# A nanobody against the helix-and-loop surface of an ABM domain

The surface this nanobody covers on the ABM domain-containing protein of Gordonia amarae is largely nonpolar, built from helices and neighboring loops. Aromatic rings, prolines and aliphatic side chains offer packing surfaces, while a glutamate and a lysine offer charged partners. Each verdict on whether a substitution strengthens, weakens or maintains binding comes from computation rather than measurement, as does each structure.

Target sequence: MSPDLAVSAVQELAQLTIVPGSAGEFEAAFGKVLPALRSASGCLGAELLRSVDVPDTYVLRVDWARLEDHTEHFPASEAGQQVFEVLKSYCAGPPHVIHVATAGVNG

Starting nanobody: QVQLQESGGGLVQAGGSLRLSCAASGSIASFDLVGWYRQAPGKQRELVAAIVVRWREGYANSVKGRFTISRDNAANTVYLQMNSLKPEDTAVYYCNVATWYSIFLYEDYWGQGTQVTVSS

Predicted complex (target, then binder):
Amino acid sequence: MSPDLAVSAVQELAQLTIVPGSAGEFEAAFGKVLPALRSASGCLGAELLRSVDVPDTYVLRVDWARLEDHTEHFPASEAGQQVFEVLKSYCAGPPHVIHVATAGVNG
Amino acid sequence: QVQLQESGGGLVQAGGSLRLSCAASGSIASFDLVGWYRQAPGKQRELVAAIVVRWREGYANSVKGRFTISRDNAANTVYLQMNSLKPEDTAVYYCNVATWYSIFLYEDYWGQGTQVTVSS
Repeated sequence: MSPDLAVSAVQELAQLTIVPGSAGEFEAAFGKVLPALRSASGCLGAELLRSVDVPDTYVLRVDWARLEDHTEHFPASEAGQQVFEVLKSYCAGPPHVIHVATAGVNG
Repeated sequence: QVQLQESGGGLVQAGGSLRLSCAASGSIASFDLVGWYRQAPGKQRELVAAIVVRWREGYANSVKGRFTISRDNAANTVYLQMNSLKPEDTAVYYCNVATWYSIFLYEDYWGQGTQVTVSS
């Protein structure tokens, strides 16, 4: 059995800007939907990171088995809708999102 | 397609007050975010105040307690009341309205800006 997931897996890095003064409420609300995100099809792990040097800024880091699990399946899923409603309620703009994989130089 | 026009800017002494208005050419009731941004010369545009879904208000720390955002959906107008103005509040102020159609589809509209100059 070959772990092909390691070759095709991608990491979502979504930078989130939150309406100033709402960080505590945002973290509480996101914590409620985090289990649904972690259970979404293709999700291998998820973590919300808080910027320590840019106010009201977070990075949502999610490991996906395949890119389309995030870009196609997740938005259509119940988990995707739950996360979207939290982002819509707190974000002062769209997430800035990239998807990355381990670069070969890291050996 | 909504057009936004800011007004109410001008020159004011430190400690003074101004009220900015942002008139929309159409309904703003359905927008998920209405906000005011400012840009001082040589600086990045920064969020000053916003109202988000469920009437959540947020203010940059530099203006909290001095500025108040409000919206009048019947008049299709967004306001920024600015009190206790300081020279560092000098900037072009922009009105913004926005809505999310989906996690990947966000649409916003911006005004042309109004200059606020606070003299010491």

Numbering runs sequentially along each chain and follows no antibody scheme. In the starting model, the binder's CDR1 meets target K88 and A92, and CDR2 lies against V19, E25 and K88 to Y90. CDR3 reaches from target H70 across F84 to P95. All substitutions are in the binder, and each variant is made from and compared with the running best.

## L to T at position 105

Binder L105, in CDR3, has no lasting contact with the target. Its replacement by the smaller, more polar threonine is predicted to be neutral, and the starting design remains the running best. T105 finds no steady partner either, which probably explains the indifference.

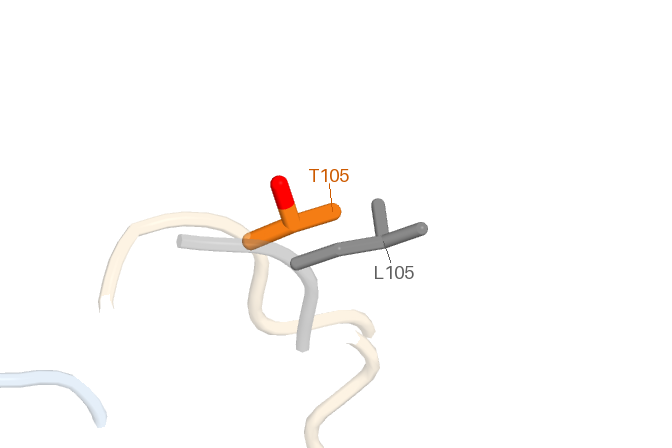
L to T at position 105, with the old side chain gray and the new one orange; target residues, blue in close-ups, are too distant to appear here. Each close-up shows one of several predicted models, with close polar atoms joined by dashes; some don't hold up in repeat predictions, and the text doesn't count them.

## W to I at position 100

Isoleucine replaces a CDR3 tryptophan that rests against target F84, L87, K88, P94 and P95. The variant ranks far worse and is dropped. No reliable bound structure emerges, but a short, branched side chain is unlikely to span helix and loop as the broad indole ring does.

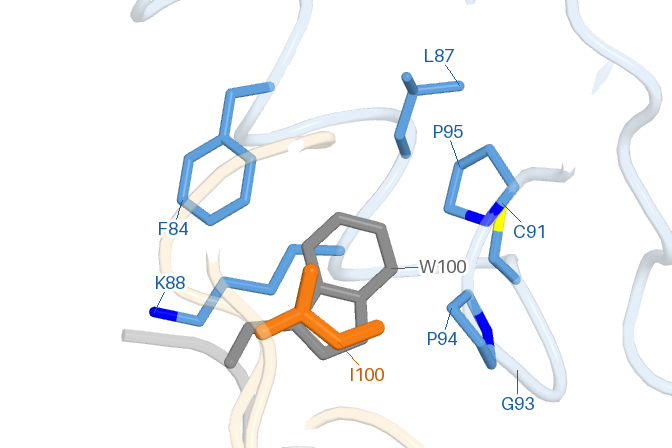
W to I at position 100, among target residues including F84, L87, K88, P94 and P95.

## R to D at position 56, I to V at 103, F to G at 104

Binder R56, in CDR2, forms a salt bridge with target E25, hydrogen bonds to Y90 and the S89 backbone, and lies against Y90. In CDR3, I103 touches target P75 and F84, while F104 covers H70, T71 and P75. The three substitutions are predicted to be severely damaging and are not kept. The complex cannot be modelled with confidence. An acid near target E25 and the loss of nonpolar bulk are both plausible causes.

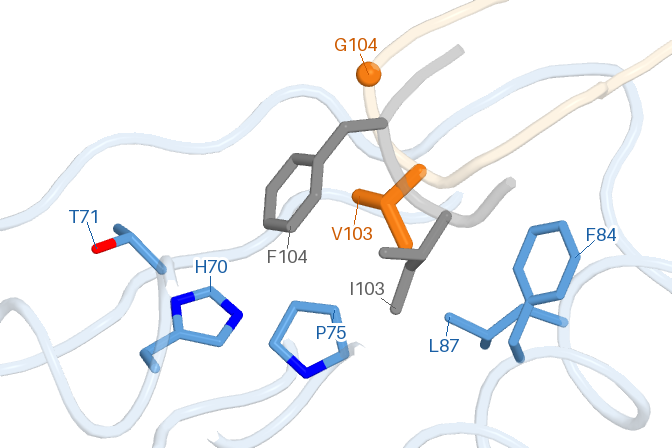
I to V at position 103 and F to G at 104, with target H70, T71, P75, F84 and L87.

## R to N at position 56, Y to H at 106

Asparagine replaces the arginine paired with target E25, and histidine replaces a CDR3 tyrosine lying on target G93 and P94. Predicted binding is reduced, so the starting design stands. The variant's placement is uncertain, and the lost charge, the smaller ring or both could be responsible.

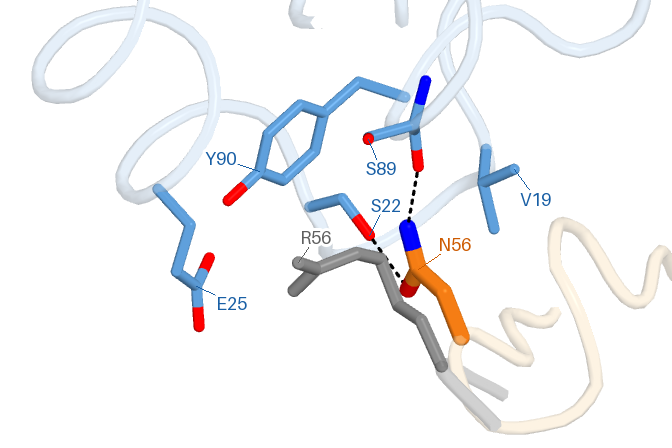
R to N at position 56, with target V19, S22, E25, S89 and Y90.

## G to A at position 58

Binder G58, in CDR2, only grazes target V19 and P20. Adding a methyl group is predicted to be tolerated, leaving the running best as it is. A58 and the framework residue L47 both gain contact with target V19. There appears to be room for alanine, though the extra packing brings no clear reward.

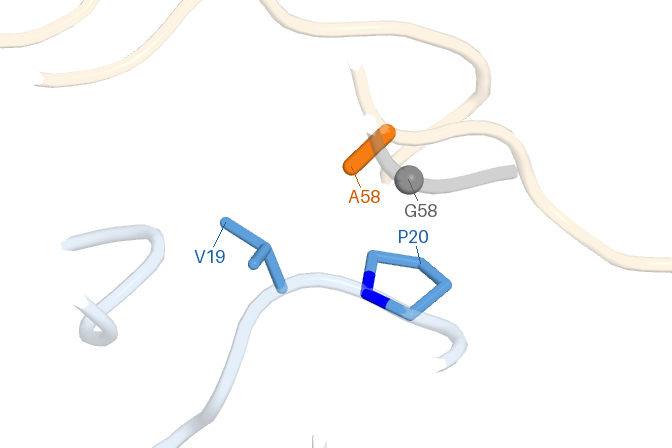
G to A at position 58, beside target V19 and P20.

## V to T at position 53, F to K at 104, Y to E at 106

Three packing residues become polar or charged: binder V53, which meets target K88 and S89; F104, which covers H70, T71 and P75; and Y106, which lies on G93 and P94. This variant is expected to be a much weaker binder and is discarded. It has no dependable pose. Charged groups are probably poor replacements for rings lying against prolines, although no substitution can be blamed individually.

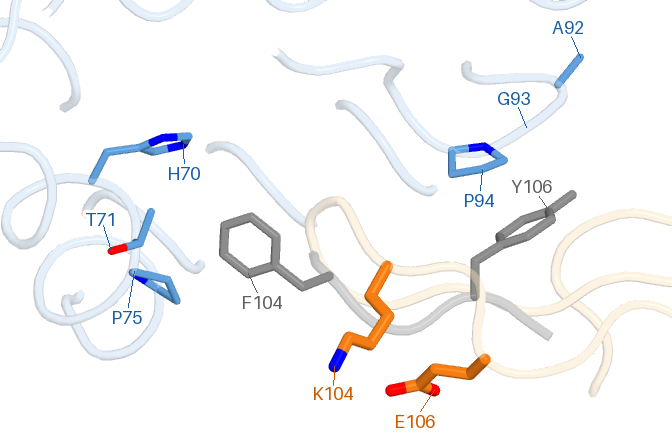
F to K at position 104 and Y to E at 106, laid onto the earlier design's pose near target H70, T71, P75, G93 and P94.

## R to H at position 56, G to P at 58, Y to R at 59

These substitutions all fall in CDR2, where R56 engages target E25, S89 and Y90, G58 brushes V19 and P20, and Y59 brushes P20. Predicted binding falls sharply, and none is retained. The model gives no trustworthy arrangement to inspect. Losing the salt bridge may contribute, as may the restriction proline places on the backbone.

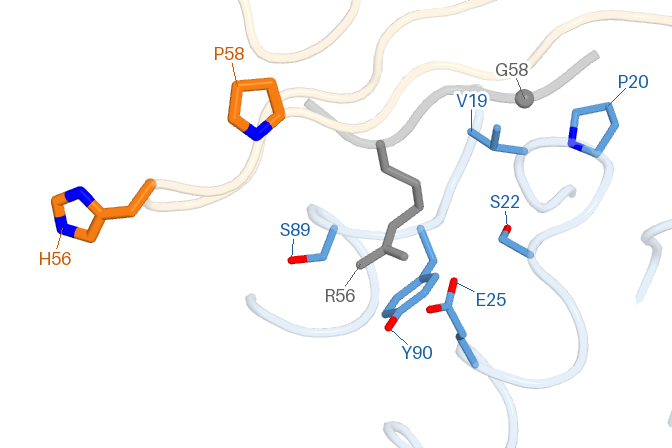
R to H at position 56 and G to P at 58, laid onto the earlier design's pose near target V19, P20, E25, S89 and Y90.

## L to I at position 33, V to I at 52, Y to W at 101

Binder L33, in CDR1, sits on target A92, and V52, in CDR2, meets V19 and S89. Binder Y101 only skims target F84. The combination ranks worse and is set aside. I33 makes merely glancing contact with target C91 to G93, I52 touches V19 and Y90, and W101 stays peripheral. Looser packing at position 33 is one possible explanation.

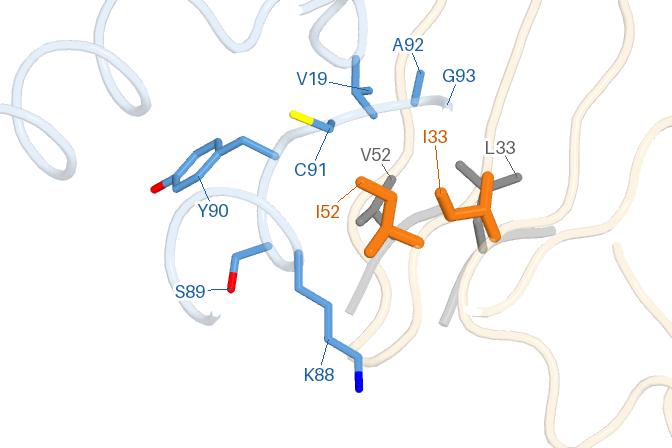
V to I at position 52 and L to I at 33, with target V19 and K88 through G93.

## L to F at position 33, V to L at 53

Larger nonpolar side chains replace binder L33, on target A92, and V53, on target K88 and S89. The pair is predicted to be advantageous and becomes the running best. Both positions keep their partners, and binder W100 gains a backbone hydrogen bond to target K88. The added bulk may fill this region more snugly, but the credit belongs to the pair.

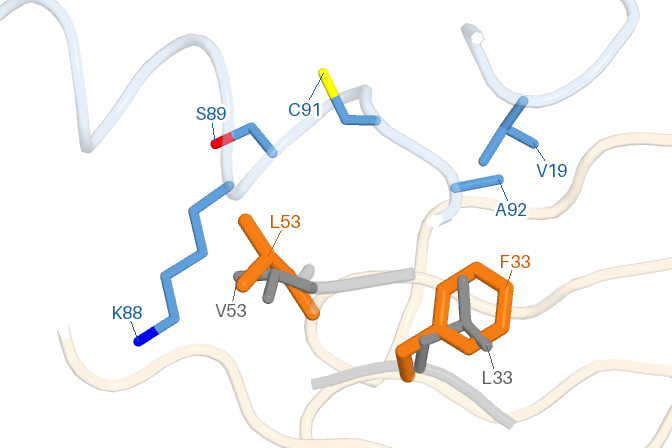
L to F at position 33 and V to L at 53, with target V19, K88, S89, C91 and A92.

## V to W at position 52

Tryptophan replaces the small valine that contacts target V19 and S89. The substitution is predicted to be deleterious, and valine stays. W52 reaches target V19 and S22 and hydrogen bonds to the S89 backbone, while binder F33 also gains V19. However, binder D32 and L53 lose their packing against target K88, and R56 loses its hydrogen bond to Y90. The large ring seems to make its contacts at its neighbors' expense.

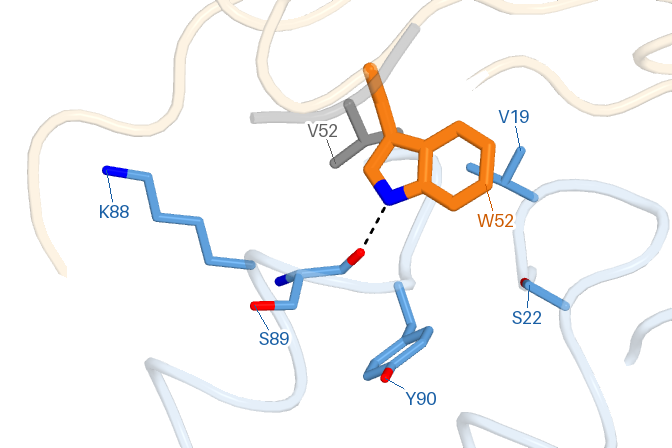
V to W at position 52, with target V19, S22, K88, S89 and Y90.

## S to D at position 102

An acid replaces a CDR3 serine that hardly reaches target F84. Predicted binding is essentially unchanged, and the substitution is not carried forward. D102 remains at the margin, where water can probably accommodate its charge. Binder W100 loses its contact with target L87 and its backbone hydrogen bond to K88, suggesting that neither is decisive.

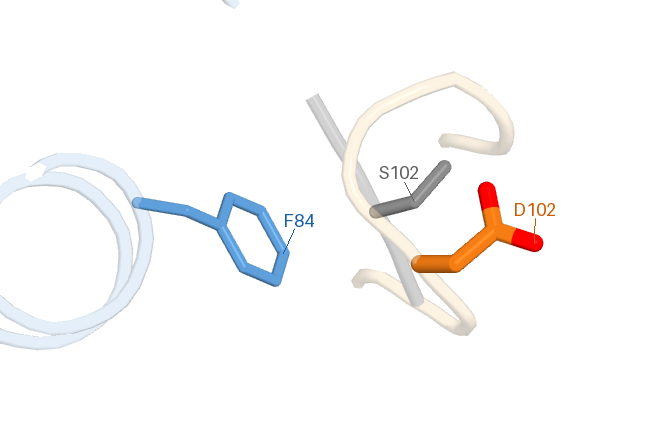
S to D at position 102, near target F84.

## F to Y at position 104, Y to W at 106

In the running best, binder F104 touches target T71 and P75, and Y106 touches G93 and P94. Exchanging both for other aromatics is predicted to be neutral, so neither is adopted. Y104 only grazes target H70, whereas W106 extends its coverage to A92. A loss and a gain may cancel, or both may be small.

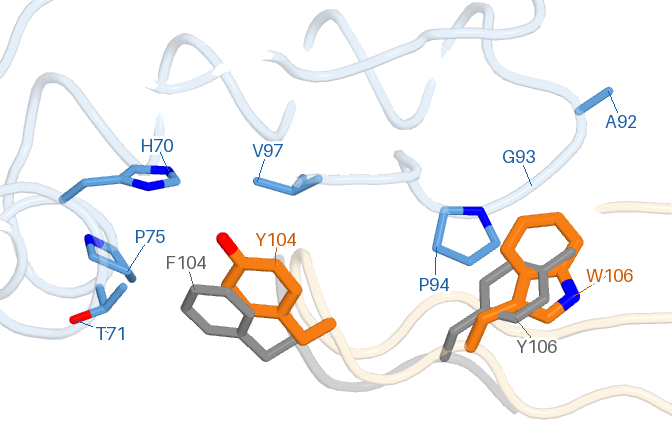
Y to W at position 106 and F to Y at 104, with target H70, T71, P75 and A92 through P94.

## W to Y at position 100

Tyrosine replaces the tryptophan that now contacts target F84, L87, K88, C91, P94 and P95 and makes a backbone hydrogen bond to K88. A far weaker binder is expected, and tryptophan is retained. No convincing pose is found. Together with the isoleucine result, this suggests that the site needs the size and shape of indole, beyond simple aromatic or nonpolar character.

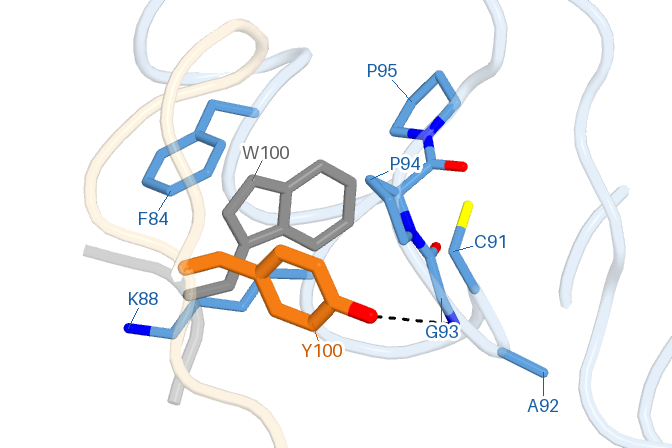
W to Y at position 100, with target F84, K88 and C91 through P95.

## R to T at position 56, Y to H at 101, S to R at 102

Binder R56 bonds to target E25, S89 and Y90, while Y101 and S102 lie at the fringe of F84. With all three replaced, the design ranks much worse and is rejected. T56 scarcely reaches target E25, H101 and R102 remain marginal, and W100 loses its backbone hydrogen bond to K88. Removal of the arginine's polar network is the likeliest cause, though it is not isolated here.

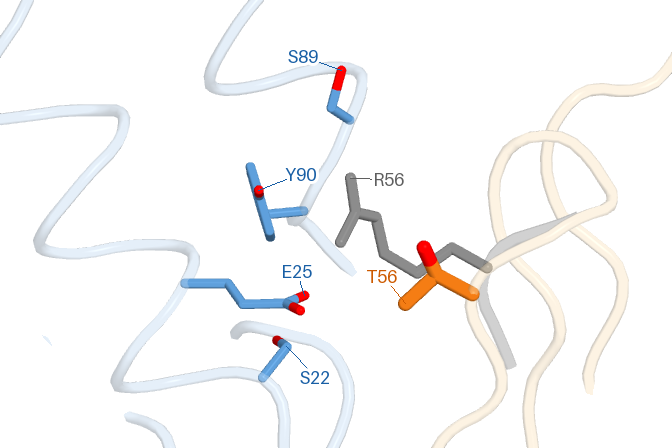
R to T at position 56, with target S22, E25, S89 and Y90.

## V to L at position 52

The valine against target V19 and S89 grows by one carbon to leucine. This is predicted to be beneficial, and L52 joins the running best. It keeps both partners and adds target Y90, while binder R56 gains contact with V19. The gain comes even though binder D32 and L53 disengage from target K88, breaking the D32 salt bridge. Leucine plausibly supplies reach without tryptophan's bulk. Isoleucine also reached Y90, but its accompanying substitutions prevent a direct comparison.

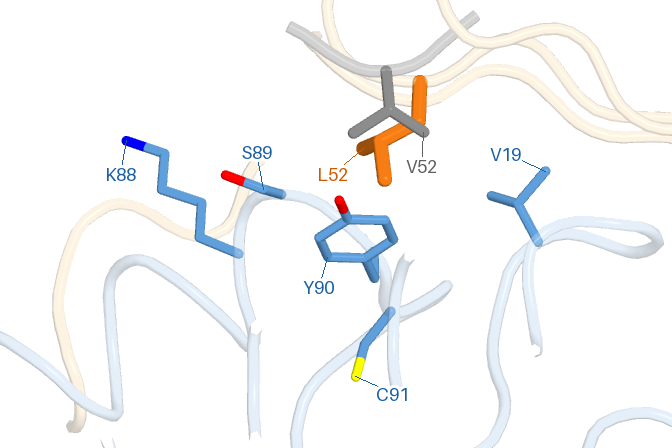
V to L at position 52, with target V19 and K88 through C91.

## R to H at position 56

Binder R56 now lies against target V19 and Y90, pairs with E25 and hydrogen bonds to the S89 backbone. Histidine in its place is predicted to be damaging and is not kept. H56 preserves only the packing against target Y90. Being shorter and mostly uncharged, it probably cannot replace arginine as a partner for the glutamate.

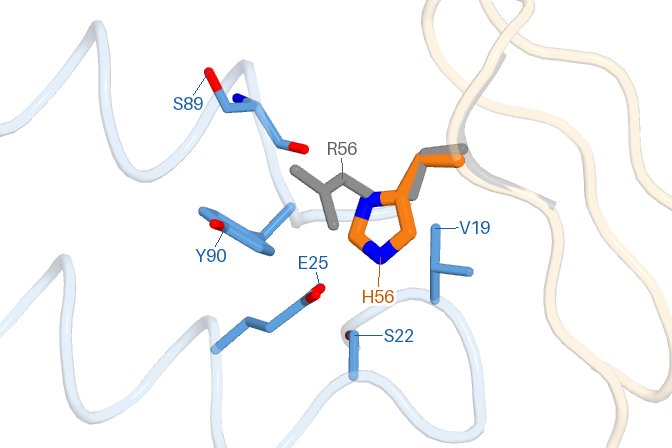
R to H at position 56, with target V19, S22, E25, S89 and Y90.

## G to A at position 58, I to M at 103, Y to W at 106

Binder G58 skims target V19 and P20, and I103 touches P75 and F84. Binder Y106 lies on target G93 and P94 and hydrogen bonds to the A92 backbone. Predicted binding is improved, and all three substitutions enter the running best.

A58 meets target V19, M103 adds F74, and W106 trades the hydrogen bond for packing against A92. Target V19 gains binder L47 while losing A50 and R56, and binder L53 and A60 pick up target K88 and P20, respectively. Broader nonpolar coverage is the likely benefit. Flexible methionine is a tempting explanation, since the other two substitutions appeared in neutral variants, but those had different backgrounds and M103 is not tested alone.

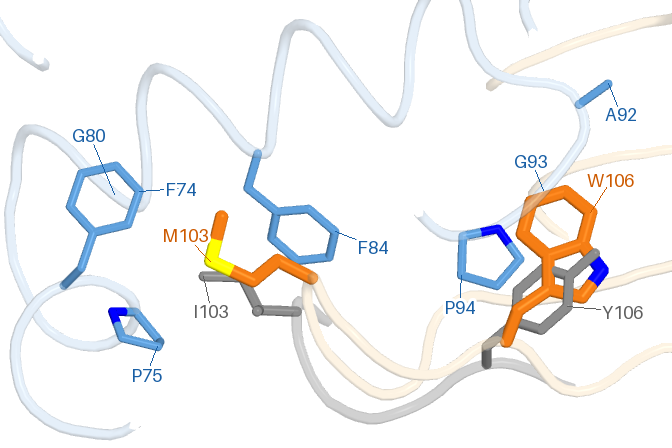
I to M at position 103 and Y to W at 106, with target F74, P75, F84 and A92 through P94.

## R to H at position 56, S to N at 102

Here binder R56 pairs with target E25, hydrogen bonds to S22 and rests on Y90, while S102 just brushes F84. The double substitution ranks worse, leaving the running best intact. H56 keeps the S22 and Y90 contacts and bonds to the target's S89 backbone, but lacks the salt bridge, and N102 stays peripheral. Elsewhere, binder D32 regains its salt bridge to target K88 and M103 reaches G80, while W100 loses G93 and W106 loses A92. The new interactions apparently do not make up for losing E25, in keeping with the result for histidine alone.

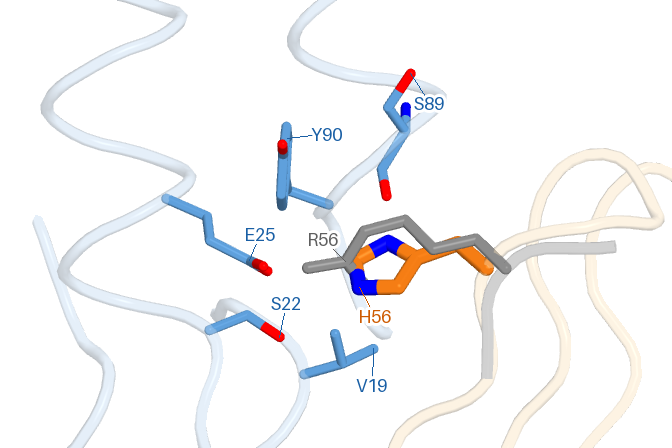
R to H at position 56, beside target V19, S22, E25, S89 and Y90.

## The resulting design and what the target wants

The best design overall carries L to F at position 33, V to L at 52 and 53, G to A at 58, I to M at 103 and Y to W at 106. It ranks far better than the start, and its interface is predicted with confidence.

Final sequence: QVQLQESGGGLVQAGGSLRLSCAASGSIASFDFVGWYRQAPGKQRELVAAILLRWREAYANSVKGRFTISRDNAANTVYLQMNSLKPEDTAVYYCNVATWYSMFLWEDYWGQGTQVTVSS

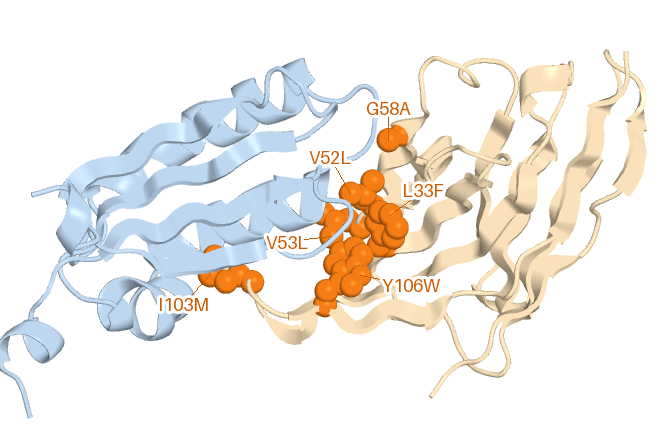
The whole final complex, with the target pale blue, the binder pale orange and the side chains that differ from the start as orange spheres.

The predictions favor two anchors in the binder. One is tryptophan at position 100, spanning the target's surface from F84 to P95. The other is arginine at position 56, long enough to lie on target Y90 while pairing its charge with E25.

Around these, the models prefer well-fitted nonpolar side chains. Leucine at position 52, against target V19 and Y90, has support from a single substitution. Binder F33 and L53 are favored as a pair, and A58, M103 and W106 as a group. Aromatic rings at positions 104 and 106 appear to suit the patches around target P75 and P94, whereas the peripheral positions 102 and 105 tolerate aspartate and threonine, respectively.

The predictions argue against shrinking either anchor, removing the positive charge at position 56 or crowding position 52 with tryptophan. Less directly, because the evidence comes from combined substitutions, they also disfavor small or charged replacements for the rings at positions 104 and 106.